# Mutating a minibinder against a bacterial FMN-binding domain-containing protein

Target sequence: MVGGRDRVRRSVFTVTRNEATAGFVVVIEEIGKHRPITFAVGVRADGKVNDLAVLAYREAYGGEIRDRRFLGQYRGKALPDALLPHQDIRNISGATLSVQATGRAARKAIAVLRATGDLQ

Starting binder: SDPFAQVIRPLYPVYRKRFKKEVKAENKKMTKKQLKRRLAGLQKKLAALEAAPVEMFASEDEKQFLIATTKDAIALTKKAIKAA

All structures and binding effects described here are computed predictions, and none has been measured.

## Helix 1 against the target's strands and loops

Step 1. Binder F4 lies against target V15, G23, G42, V43, R44 and N50, while binder Y15 covers target V27, T38 and L55. What does F4Y/Y15E do?

Result: The modelled interface deteriorates, and the starting design remains the current lead. Y4 hydrogen-bonds to the target's A22 backbone but loses R44. E15 pairs with target R9, but leaves V27 and sits near the negative E29. Either mutation could be responsible.

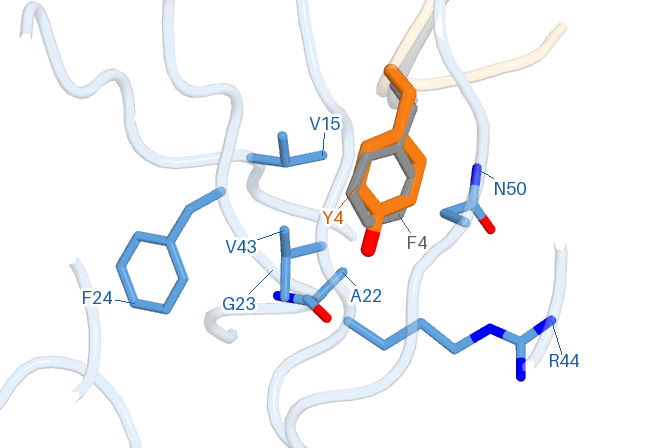
F4Y near target V15, A22 and R44, with the old side chain gray, the new one orange and target residues blue. Dashes in these pictures mark polar contacts in a single prediction; the text follows the consensus of the predictions, so the two can differ.

Step 2. Binder E22 forms salt bridges with target loop residues R35 and R58. How does E22T fare?

Result: The modelled interface deteriorates sharply. Short, neutral threonine only grazes R58, and losing both bridges is the likely cost. Binder A58 also loses its backbone hydrogen bond to target R66.

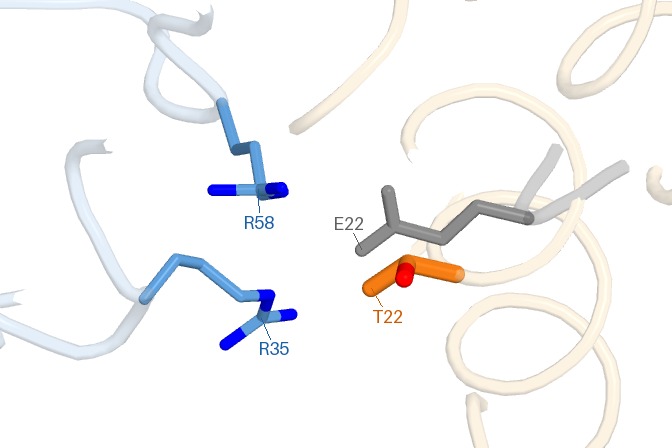
E22T beside target R35 and R58.

Step 3. Binder E26 also pairs with target R35, and binder F4 occupies the patch around target V15. What follows from F4Y/E26S?

Result: The modelled interface deteriorates. Y4 again trades R44 for the A22 backbone, and S26 has no steady partner. Both tyrosine variants fall behind, though neither isolates that mutation.

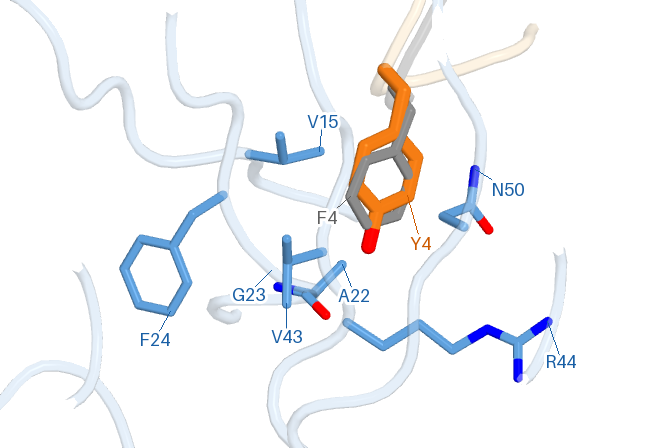
F4Y among target V15, A22, G23 and R44.

Step 4. F4V/E22W replaces the binder's ring beside target V15 and its acid between target R35 and R58. What happens?

Result: The modelled interface deteriorates severely, and the binder cannot be placed reliably. Reduced packing and lost charge pairing are both plausible causes.

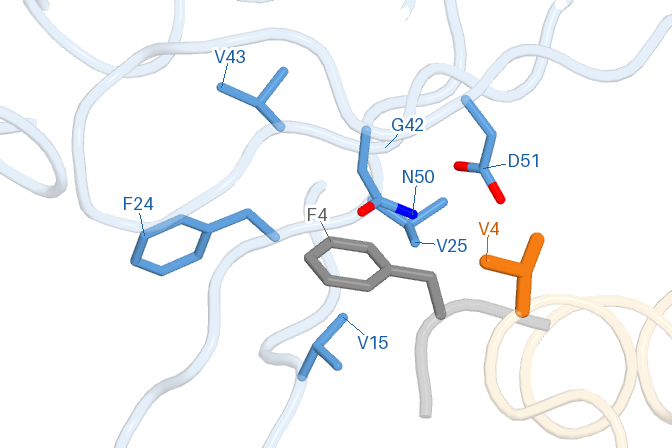
F4V laid onto the earlier design's pose, near target V15, V25 and V43.

Step 5. Binder S1, ahead of helix 1, brushes target R17, while binder L11 rests on target F13 and L55. What is the effect of S1R/L11I?

Result: This pair makes the modelled interface deteriorate. Binder R1 finds no lasting contact, and I11 keeps F13 but loses L55. Isoleucine's branching near the backbone may fit less well, although R1 could contribute.

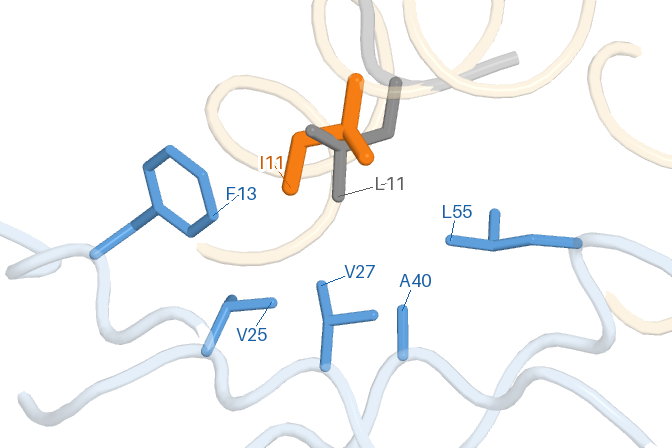
L11I with target F13 and L55.

## The binder's loop and helix 3

Step 6. Binder loop residue M56 lightly touches target R66, D67 and R69, and L66 in binder helix 3 leans on R66. What does M56K/L66A do?

Result: The modelled interface improves, and both mutations enter the current lead. K56 makes a salt bridge and a backbone-to-backbone hydrogen bond with D67. A66 scarcely reaches target R66, which binder F57 now contacts. The loop may settle better, but neither mutation can be credited alone.

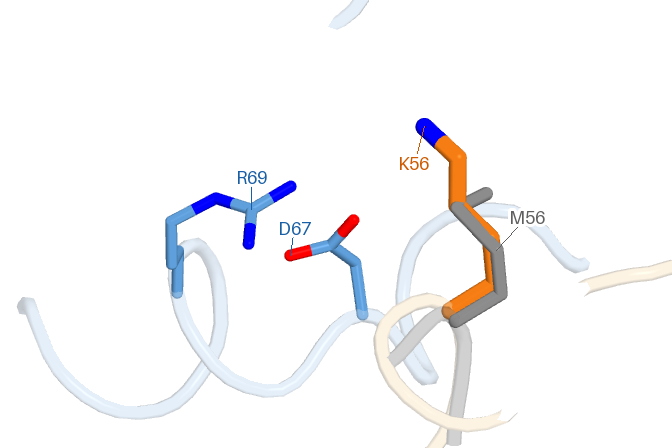
M56K beside target D67 and R69.

## Polar positions in helix 1 and the loop

Step 7. Q6 in binder helix 1 has no steady target contact. Does Q6E matter?

Result: The modelled interface is essentially unchanged, so the mutation is not kept. E6 also lacks a partner, which probably makes its charge unimportant.

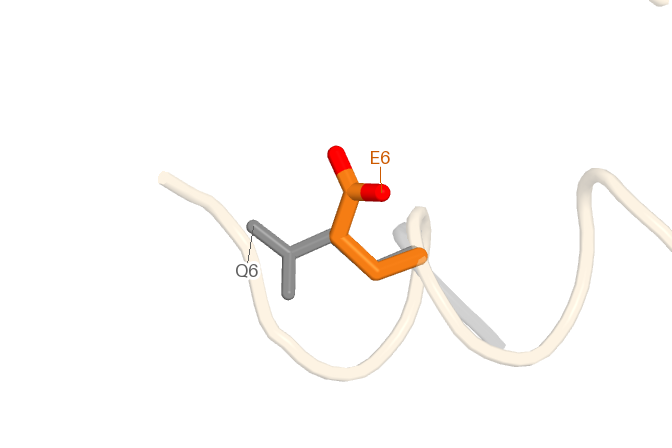
Q6E, with no target residue close enough to draw.

Step 8. Binder K56 engages target D67 through both charge and backbone. What happens when K56E reverses the charge?

Result: The modelled interface holds about level, and K56 stays. E56 loses the salt bridge but keeps the backbone bond, suggesting that the bridge is not the main source of the gain in step 6.

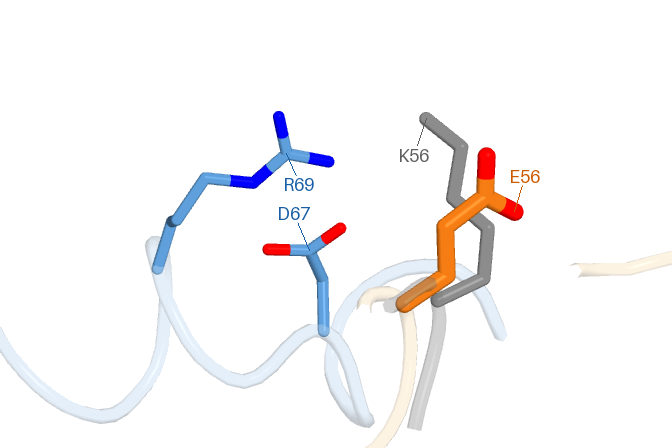
K56E beside target D67 and R69.

## Along helix 1

Step 9. Binder I8 sits on target V25 and A40, and binder Y12 on target L55. How does I8H/Y12V fare?

Result: The modelled interface deteriorates greatly. H8 keeps both contacts and hydrogen-bonds to target D51, but V12 no longer reaches L55, and binder K56 loses its salt bridge. Uncovering L55 or placing polar histidine on a nonpolar patch could explain it.

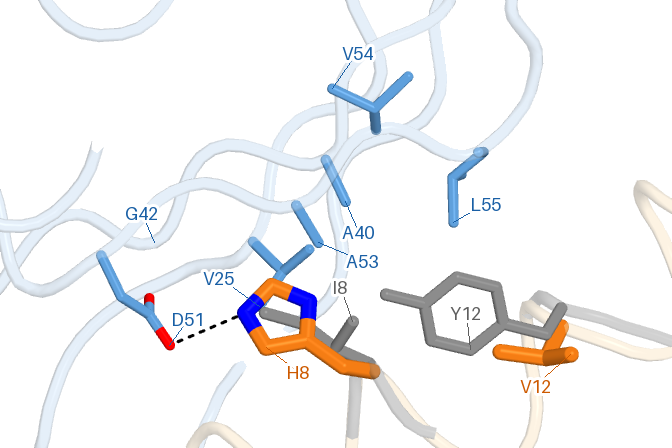
I8H/Y12V near target V25, A40, D51 and L55.

Step 10. Binder F19 only skims target R58. What does F19K change?

Result: There is little change in the modelled interface, and F19 stays. K19 hydrogen-bonds to the target's Y57 backbone, perhaps gaining no more than it gives up in bonds to water.

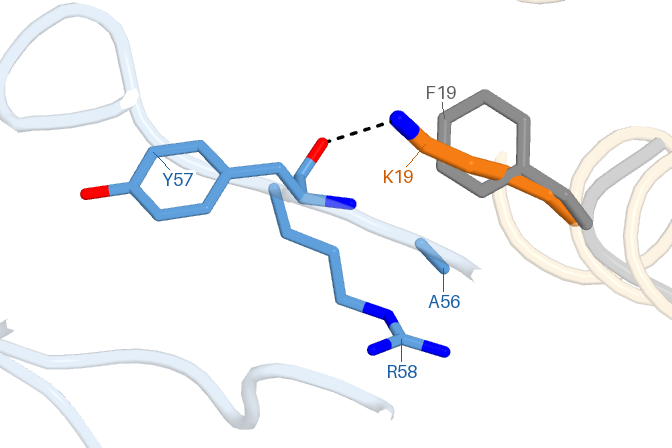
F19K near target A56, Y57 and R58.

Step 11. Binder E22 still bridges target R35 and R58. What follows from E22P?

Result: The modelled interface deteriorates sharply and the pose shifts. P22 has no stable contact, and new ones, including binder R38 with target Y61 and E64, do not compensate. Proline removes the charge and probably distorts the helix.

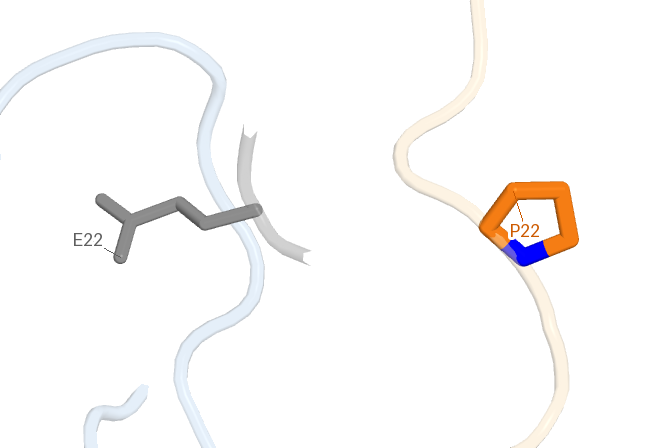
E22P, with the old binder laid onto the new pose and no target residue close enough to draw.

Step 12. Binder Y12 covers target L55, and binder E22 holds the two target arginines. How does Y12D/E22M perform?

Result: A large deterioration of the modelled interface leaves no trustworthy pose to inspect. Aspartate presumably suits L55 poorly, and neutral methionine cannot form salt bridges, but their effects are inseparable here.

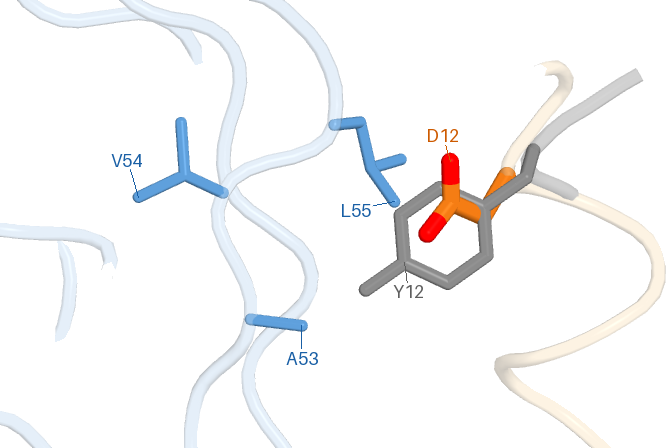
Y12D near target A53, V54 and L55.

Step 13. Binder L11 contacts target F13 and L55. What does the added bulk of L11W do?

Result: The modelled interface stays about the same, and L11 is retained. W11 keeps only F13. Binder F4 and I8 gain target V25 and F13 respectively, while binder Y15 swaps target T38 and L55 for a hydrogen bond to the R10 backbone. Gains and losses appear to cancel.

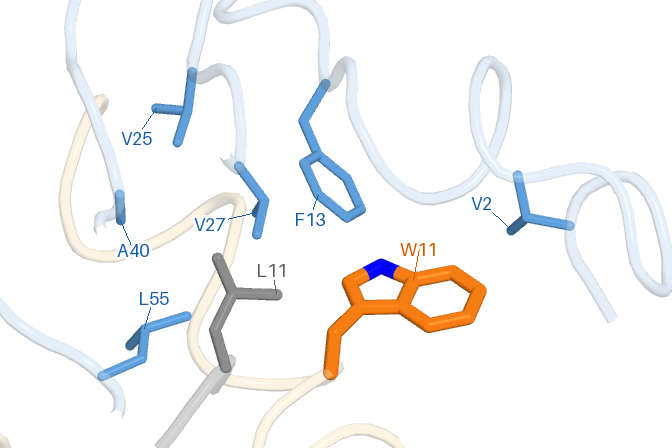
L11W among target F13, V25, V27 and L55.

Step 14. Binder P10 lies within helix 1 without a steady target contact. What is the effect of P10G?

Result: The modelled interface improves, and P10G joins the current lead. G10 has no steady contact either, but binder I8 gains target A53 while binder V7 loses target F13. These contacts do not clearly explain the gain; removing proline may let the helix settle differently.

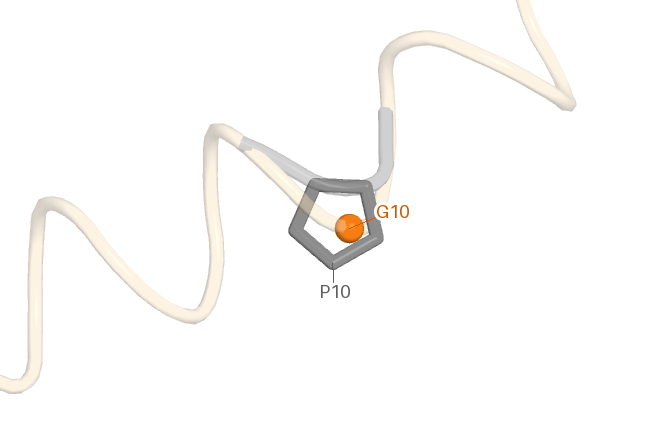
P10G, with no target residue close enough to draw.

Step 15. Binder E26 forms a salt bridge with target R35. What happens with E26P?

Result: The modelled interface deteriorates heavily. P26 loses R35, and binder I8 leaves target A53. The missing charge and proline's strain on the helix may both contribute.

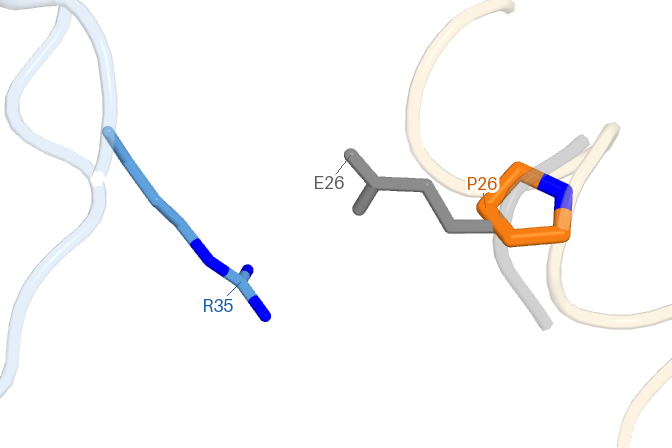
E26P beside target R35.

Step 16. Binder E22 reaches target R35 and R58. How does E22D, with the same charge on a shorter side chain, compare?

Result: The modelled interface deteriorates. D22 pairs with R58 but loses the packing against it and the bridge to R35, so reach seems to matter alongside charge.

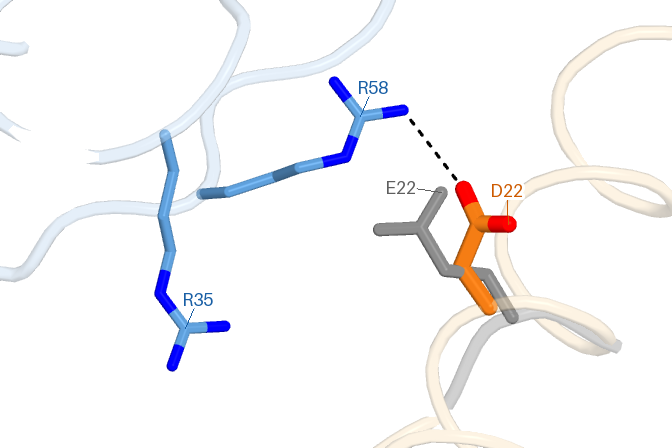
E22D with target R35 and R58.

## Helix 3 beside target L55

Step 17. Binder F65 rests against target strand residue L55. What does F65H do?

Result: The modelled interface improves, and the current lead takes F65H. Histidine preserves the packing and hydrogen-bonds to the L55 backbone, which phenylalanine's ring cannot do; this likely explains the gain. Target A53 now meets binder A58 instead of I8.

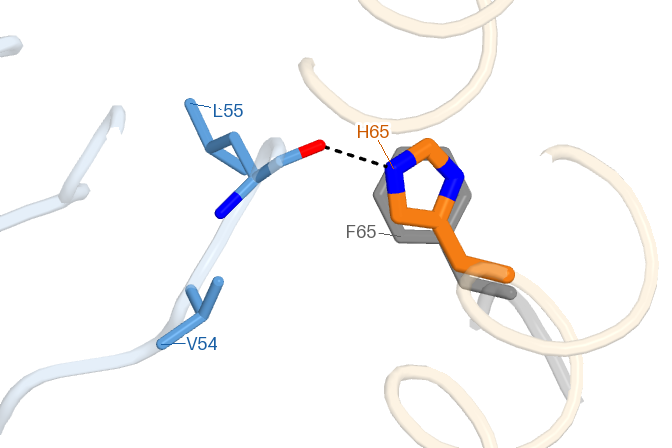
F65H beside target V54 and L55.

## The whole interface

The best design carries P10G/M56K/F65H/L66A. Its modelled interface is greatly improved over the start and is predicted with confidence.

Final binder: SDPFAQVIRGLYPVYRKRFKKEVKAENKKMTKKQLKRRLAGLQKKLAALEAAPVEKFASEDEKQHAIATTKDAIALTKKAIKAA

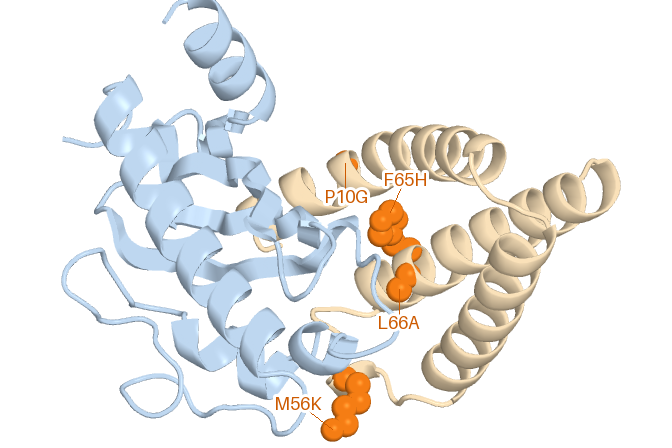
The final complex, with the target pale blue, the binder pale orange and side chains that differ from the start as orange spheres.

The predictions favor a nonpolar face on binder helix 1, where F4, V7, I8, L11, Y12 and Y15 cover the target's strands around V15, V25 and L55. Further along, they favor glutamates: binder E22 spans target R35 and R58, and binder E26 also pairs with R35. Every replacement tried at position 22 fares worse, even aspartate.

Elsewhere, they favor backbone hydrogen bonds between binder loop residues 55 to 58 and target R66 to R68, with either lysine or glutamate tolerated at binder position 56. At binder position 65, they prefer a ring that both packs and hydrogen-bonds at target L55.

The predictions argue against proline at helix 1 positions 10, 22 and 26. They also discourage smaller or more polar side chains on the nonpolar face, although that evidence comes from paired mutations.